# Editing a minibinder against a Bacillota plasmid stabilization protein

The target was a plasmid stabilization protein from Bacillota.

Target sequence: MKMEYEIIFSPRARKDFKKIDRETKTKVKEALKGILAVPPKGDIKKLKGFQGRFRLRVGYWRILYSLDRKIGELIVLEILPRKDAYK

Starting binder sequence: MVVDAEVSVEDEEEVDRVFTLILVNLDKLDKLDARVETRRGHIYHFVFLDDKERGIGRLKWWREPN

Predicted structure:
């Protein structure tokens, strides 16, 4: 079984990732592993109006990402906490 | 943190566990080059590079063909 994959963390995603506590970082990383599985696992929703953009929900967190399976490229765009501090 | 490692593991479940450990520590890594061999002789490579000039991190992995 030959698999070659690449995960790219955008500048925004890297900044978001640094702010996440250790326990949440683990959950996010496991969820990213799930997206790359065949078949993909997780609470995934395709975003309307944008080709190839998806949202993965991990508890109270949302991961916005782009995936191109033809070239095996996963781009993590943003990691957003579900935090209703401001409306 | 820079990692240059060769690791022997029992099977592909253990390779998955190594993958997870790399991801958990991803924000600490500057560079990683790891070769993981299972008991059956299957070899997996993991390479990470932090490209601070472009602001991105790249993680790549593959299995050597038999």
């Amino acid at each position: 079984m030959k698999m070659e994959y690449e995960i790219i963390f955008s500048p925004r995603a890297r900044k978001d990732f640094k702010k996440i506590d250790r326990e949440t970082k683990t959950k996010v990383k496991e969820a990213l592993k799930g997206i790359l599985a065949v078949p993909p696992k997780g609470d995934i929703k395709k975003l309307k109006g944008f080709q190839g953009r998806f949202r993965l929900r991990v508890g109270y967190w949302r991961i916005l990402y782009s995936l191109d399976r033809k070239i095996g490229e996963l781009i993590v765009l943003e990691i957003l906490p579900r935090k209703d501090a401001y409306k | 943190m820079v990692v240059d490692a060769e690791v022997s593991v029992e099977d592909e479940e253990e390779v998955d566990r190594v993958f997870t450990l790399i991801l958990v520590n991803l924000d600490k890594l500057d560079k990683l080059d790891a070769r993981v061999e299972t008991r059956r002789g299957h070899i997996y490579h993991f390479v990470f590079l932090d490209d601070k000039e472009r602001g991105i991190g790249r993680l790549k992995w593959w299995r050597e063909p038999n």

Nothing was measured in a laboratory: all structures and outcomes came from computer predictions of the interface.

## Step 1: Ile56Tyr/Trp61Phe

Ile56Tyr/Trp61Phe was predicted to be advantageous, and the variant became the parent sequence. Both positions lay on binder strand 4, which paired with a target strand. Tyr56 kept the packing against target Ile8 and Pro11 and added Ser10, but lost a backbone hydrogen bond to Arg14. Phe61 kept its backbone bond to target Tyr5 while giving up tryptophan's packing against Tyr5, Ile7 and Leu36. These mixed changes did not clearly explain the gain.

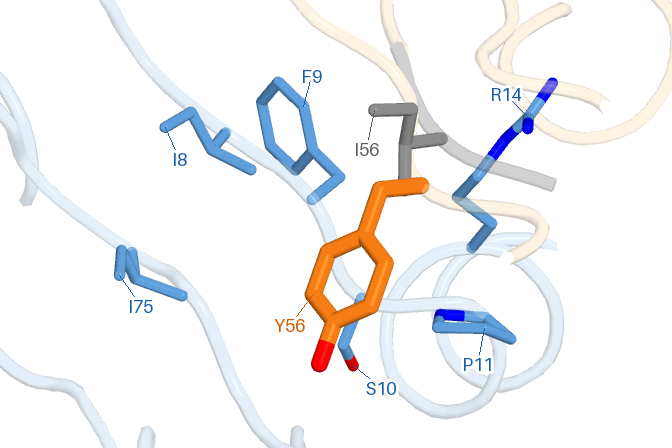
Ile56Tyr near target Ile8, Ser10, Pro11 and Arg14, with the old side chain gray, the new one orange and target residues blue. Here and below, any dashes link polar atoms that lie close in one sampled model; the text goes by what most predictions agree on, which may be fewer bonds.

## Step 2: Gly57Val

Gly57Val was predicted to be neutral and was not kept. Valine preserved this strand 4 position's backbone bond to target Phe9 and added packing against Phe9 and Arg14. Binder Leu29, however, lost its backbone hydrogen bond to target Arg14, which may have offset the gain.

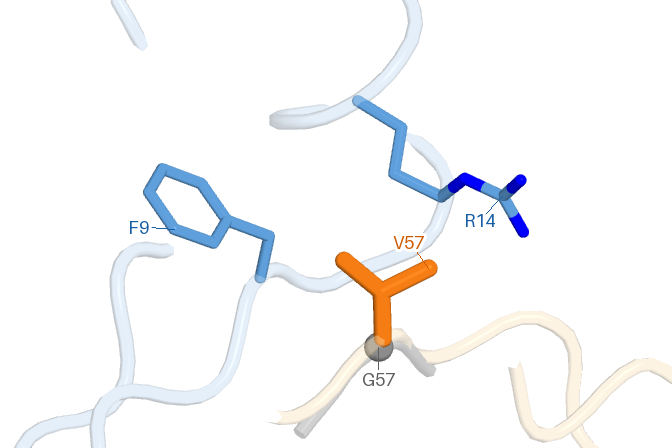
Gly57Val beside target Phe9 and Arg14.

## Step 3: Phe19Gln/Gly55Asn

The calculation strongly disfavored Phe19Gln/Gly55Asn. In the parent sequence, Phe19 on helix 1 lay against target Ile7, Lys29 and Lys33, and Gly55 on strand 4 made a backbone hydrogen bond to target Arg14. The variant could not be placed reliably and was dropped. Lost aromatic packing or crowding at the glycine could have been responsible.

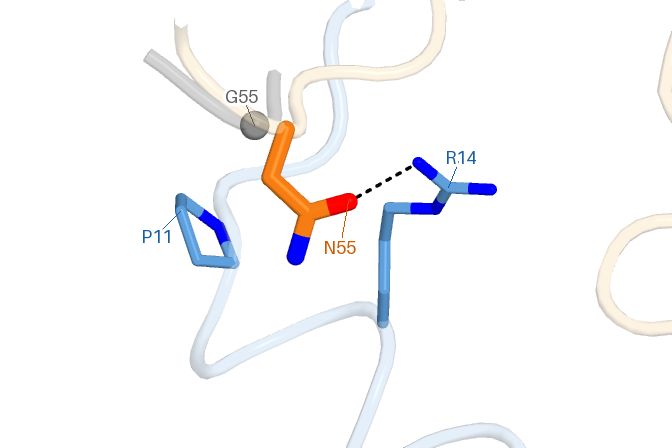
Gly55Asn with target Pro11 and Arg14.

## Step 4: Phe48Leu/Arg58Met

Phe48Leu/Arg58Met was predicted to be deleterious and was set aside. Phe48, on binder strand 3, had only grazed target Arg14, whereas Arg58 on strand 4 had packed against target Glu6 and Ile8 and formed a salt bridge with Glu6. Methionine cannot form that bridge, but with two edits and no dependable model of the complex, the cause remained open.

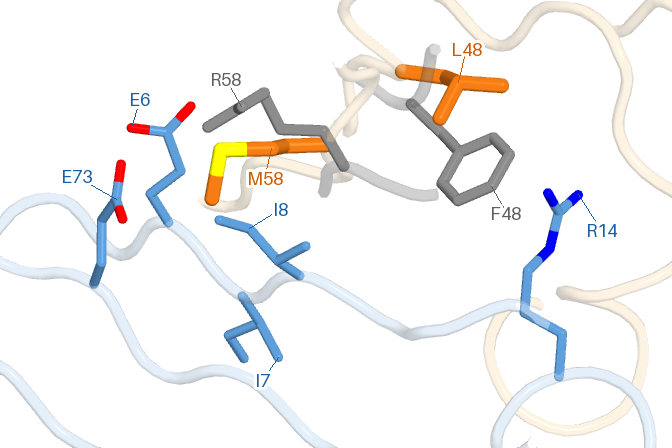
Phe48Leu/Arg58Met laid onto the parent sequence's pose, near target Glu6, Ile8 and Arg14.

## Step 5: Arg54Trp

Arg54Trp was predicted to be tolerated, leaving the parent sequence unchanged. Both arginine and tryptophan at this binder loop position merely brushed target Pro11, so the site probably lay too far out for its chemistry to matter much.

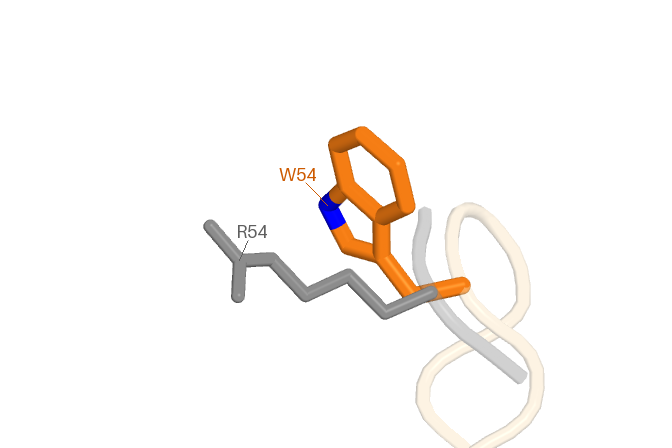
Arg54Trp, with no target residue close enough to be drawn.

## Step 6: Leu59Tyr

The Leu59Tyr variant was predicted to bind much more weakly and was discarded. Leu59, in the middle of binder strand 4, had paired backbone to backbone with target Ile7. Tyrosine has the same backbone groups, yet no trustworthy arrangement emerged. Its larger, hydroxyl-bearing ring may not have fitted beside the paired strands.

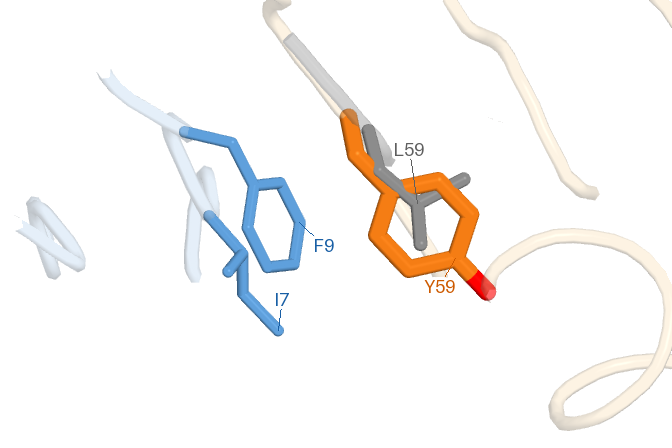
Leu59Tyr next to target Ile7 and Phe9.

## Step 7: Arg58Ser

Arg58Ser came out neutral in the calculation and was not adopted. Serine replaced the salt bridge to target Glu6 with a hydrogen bond and lost arginine's packing, while binder Lys60 gained contact with that glutamate. The bridge therefore seemed dispensable, at least when a polar contact remained.

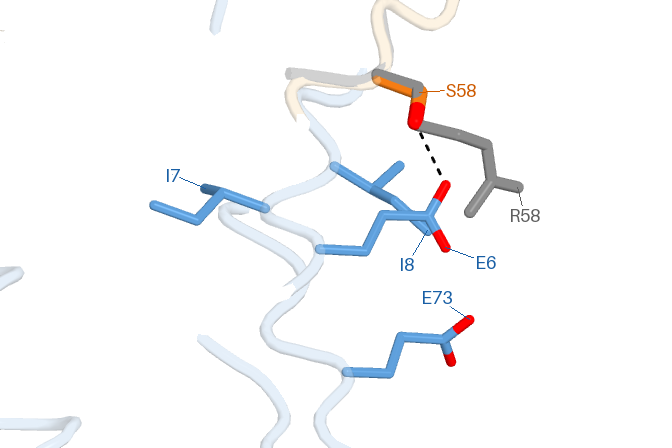
Arg58Ser near target Glu6, Ile7 and Ile8.

## Step 8: Thr20Glu

The calculation neither favored nor disfavored Thr20Glu, so threonine stayed. On binder helix 1, Thr20 had hydrogen-bonded to target Lys29; glutamate instead bonded to and rested against target Thr26. One polar contact apparently substituted for another.

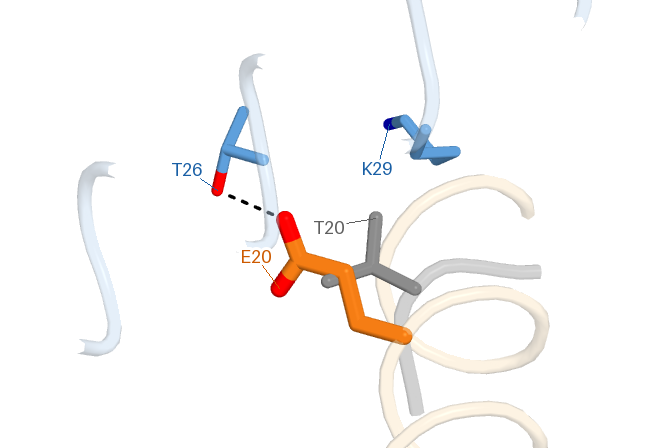
Thr20Glu with target Thr26 and Lys29.

## Step 9: Leu23Phe

With Leu23Phe, the binder was predicted to bind much more tightly, and the edit entered the parent sequence. Leucine on helix 1 had reached target Phe9 and Lys29. Phenylalanine kept both and extended to Phe17, Lys25, Val28 and Leu32. The broader ring probably filled a pocket of hydrophobic side chains and lysine carbon chains that leucine had left partly empty.

Other contacts shifted too. Binder Val24, Asp27 and Phe61 gained packing against target Thr26, Phe17 and Ile7, respectively, while binder Leu26 and Leu29 lost contacts with target Phe17 and Arg14.

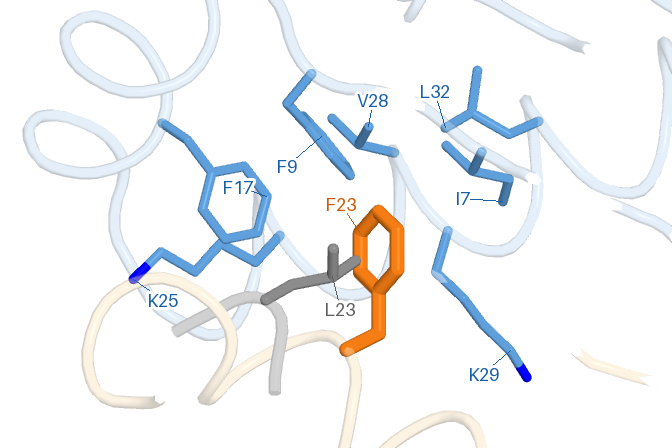
Leu23Phe among target Phe9, Phe17, Lys25, Val28, Lys29 and Leu32.

## Step 10: Phe48Leu

On its own, Phe48Leu was predicted to be damaging and was rejected. The faint contact with target Arg14 disappeared, and binder Lys60 gained packing against target Glu6. Such small changes hardly explained the result; the ring may instead have supported the binder's own fold. This edit could also have contributed to the loss in step 4.

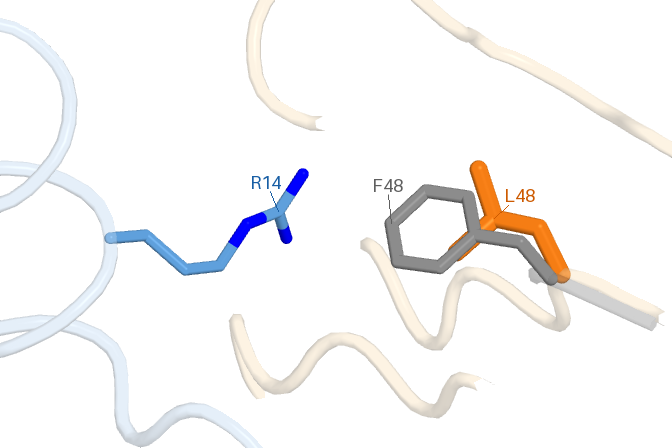
Phe48Leu beside target Arg14.

## Step 11: Lys31Arg/Gly57Phe

Lys31Arg/Gly57Phe was predicted to be beneficial, and both edits were carried forward. Position 31, on binder strand 2, had no lasting target contact before or after. Phe57 retained the backbone bond to target Phe9 and added packing against Phe9 and Arg14. Meanwhile, binder Asp27 lost packing against target Phe17 and Lys18, and binder Lys28 approached the similarly charged target Arg22.

Valine at position 57 had reached the same partners without benefit, so an aromatic face may have suited them better. No variant separated that effect from Lys31Arg, however.

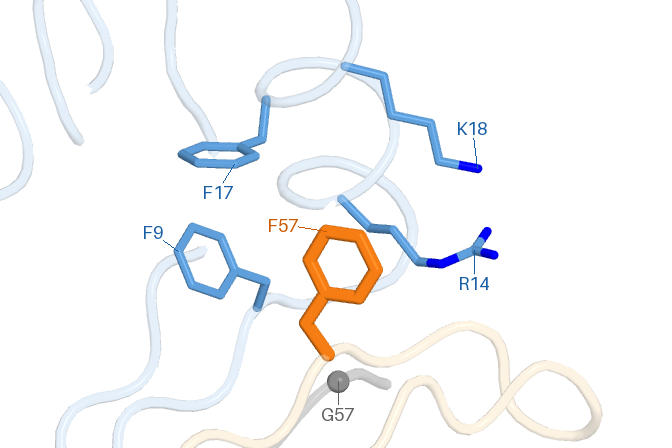
Gly57Phe with target Phe9, Arg14, Phe17 and Lys18.

## Step 12: Val24Tyr/Gly55Ala

Val24Tyr/Gly55Ala was predicted to be highly deleterious and went no further. Val24 on binder helix 1 had nestled against target Arg22, Lys25 and Thr26, while binder Gly55 had skimmed target Phe9, Ser10, Pro11 and Arg14. Both edits added bulk, so either could have crowded the interface, but the variant's placement was too uncertain to tell.

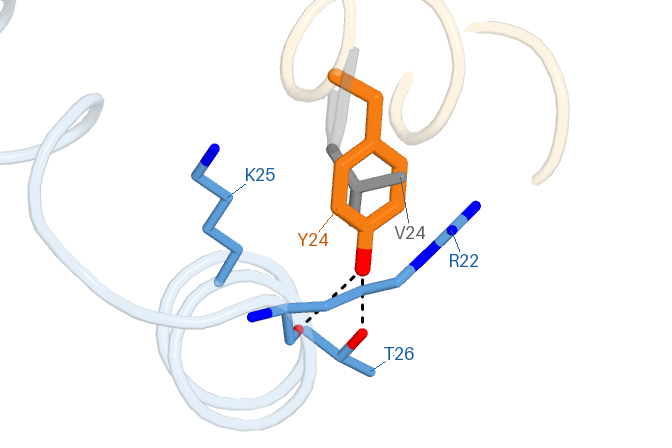
Val24Tyr near target Arg22, Lys25 and Thr26.

## Step 13: Thr20Trp/Trp62Val

Thr20Trp/Trp62Val was heavily disfavored by the calculation, and the parent sequence stood. Binder Trp20 packed against target Ile7, Lys29, Leu32, Lys33 and Leu36, but lacked threonine's hydrogen bond to Lys29. That lysine also lost its salt bridge with binder Asp16 and its packing with binder Phe19. On strand 4, Val62 still touched target Glu4, as tryptophan had. Disruption around the lysine may have outweighed the added packing, although a cost from Trp62Val could not be excluded.

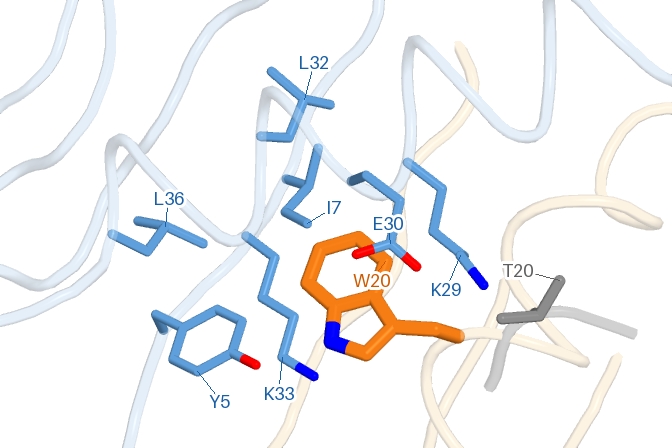
Thr20Trp among target Ile7, Lys29, Leu32, Lys33 and Leu36.

## Step 14: Thr20Ile/Leu26Ala

For Thr20Ile/Leu26Ala, both on binder helix 1, the prediction was much weaker binding, and neither edit was retained. Isoleucine still lay against target Lys29, but its side chain could not hydrogen-bond. Alanine reduced Leu26's packing against target Phe9 and Phe17 to a marginal contact with Phe17. Binder Phe61 also lost packing against target Tyr5 and Ile7, while binder Phe19 gained it with Ile7. The missing hydrogen bond, a hydrophobic gap or both could have caused the decline.

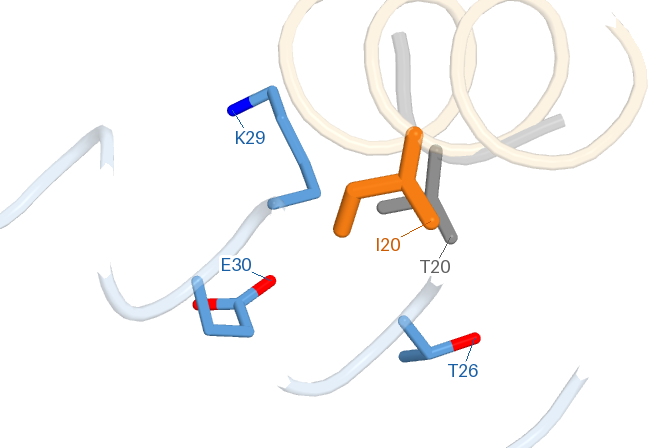
Thr20Ile beside target Thr26, Lys29 and Glu30.

## Step 15: Lys52Arg/Gly55Leu

Lys52Arg/Gly55Leu was predicted to be severely damaging and was dropped. Lys52, in a binder loop, had only fleetingly met target Arg14, and binder Gly55 had sat close to target Pro11 and Arg14. No convincing complex was obtained, as with the other replacements of Gly55. That pattern suggested little room for a side chain, though each replacement came with a second edit.

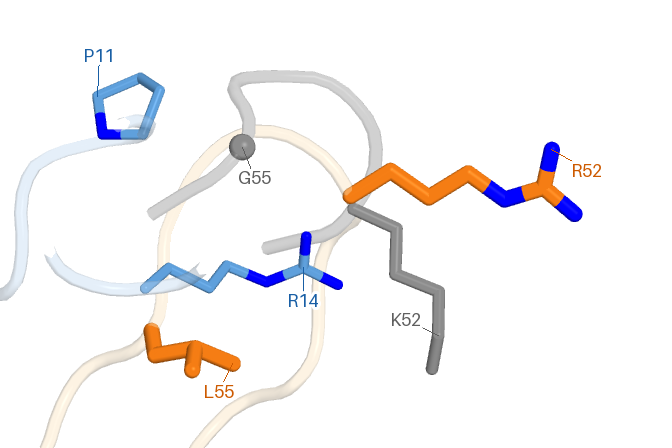
Lys52Arg/Gly55Leu laid onto the parent sequence's pose, with target Pro11 and Arg14.

## Step 16: Phe23Met/Lys52Trp

The calculation strongly disfavored Phe23Met/Lys52Trp, which was not kept. Binder Met23 reached only target Phe9 and Lys29, as leucine once had, and Trp52 made no stable target contact. New contacts from binder Gly55, Tyr56 and Arg58 to target Arg14, Phe9 and Glu6, respectively, did not compensate. Losing the ring at position 23 was the likelier cause given step 9, but Lys52Trp was never tested alone.

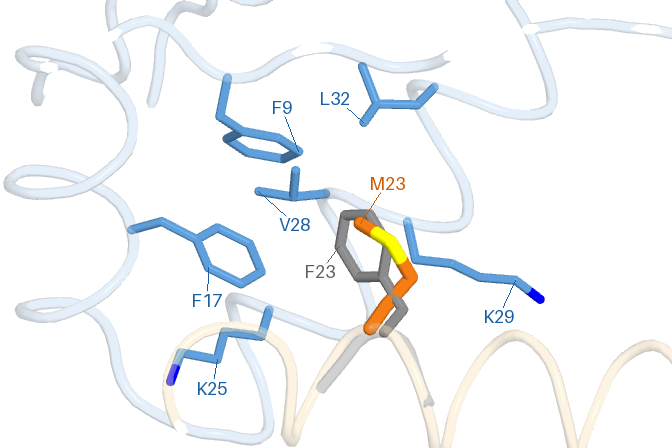
Phe23Met among target Phe9, Phe17, Lys25, Val28, Lys29 and Leu32.

## The final design: Leu23Phe/Lys31Arg/Ile56Tyr/Gly57Phe/Trp61Phe

The best design combined the edits from steps 1, 9 and 11. It had a confidently modelled interface and was predicted to bind much more tightly than the starting binder.

Final sequence: MVVDAEVSVEDEEEVDRVFTLIFVNLDKLDRLDARVETRRGHIYHFVFLDDKERGYFRLKFWREPN

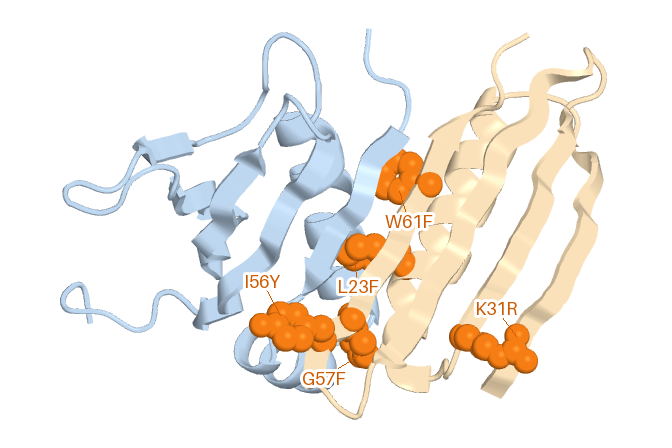
The whole final complex, with the target pale blue, the binder pale orange and side chains that differ from the start as orange spheres.

## What this target wants from a binder

The predictions favored a binder that paired with the target's strand and covered the neighboring hydrophobic surface. The backbones of binder residues 57, 59 and 61 bonded to target Phe9, Ile7 and Tyr5. The clearest side-chain preference was phenylalanine at binder position 23, reaching from target Phe9 and Phe17 to Val28 and Leu32. Binder Tyr56, Phe57 and Phe61 also supplied aromatic packing, though each arrived in a paired edit, and Phe19, Val24 and Leu26 extended the hydrophobic face.

Around this core, the favored design matched charges: binder Asp16, Asp27 and Asp50 met target Lys29 and Lys33, Lys25, and Arg14, respectively, while binder Arg58 and Lys60 met target Glu6 and Glu4. Polar alternatives were tolerated at binder positions 20 and 58.

The predictions argued against tyrosine at binder position 59 and leucine at 48. With less certainty, because those edits came in pairs, they also argued against replacing Gly55, making position 20 hydrophobic, enlarging Val24, shrinking Leu26, or removing the ring at 19 or 23.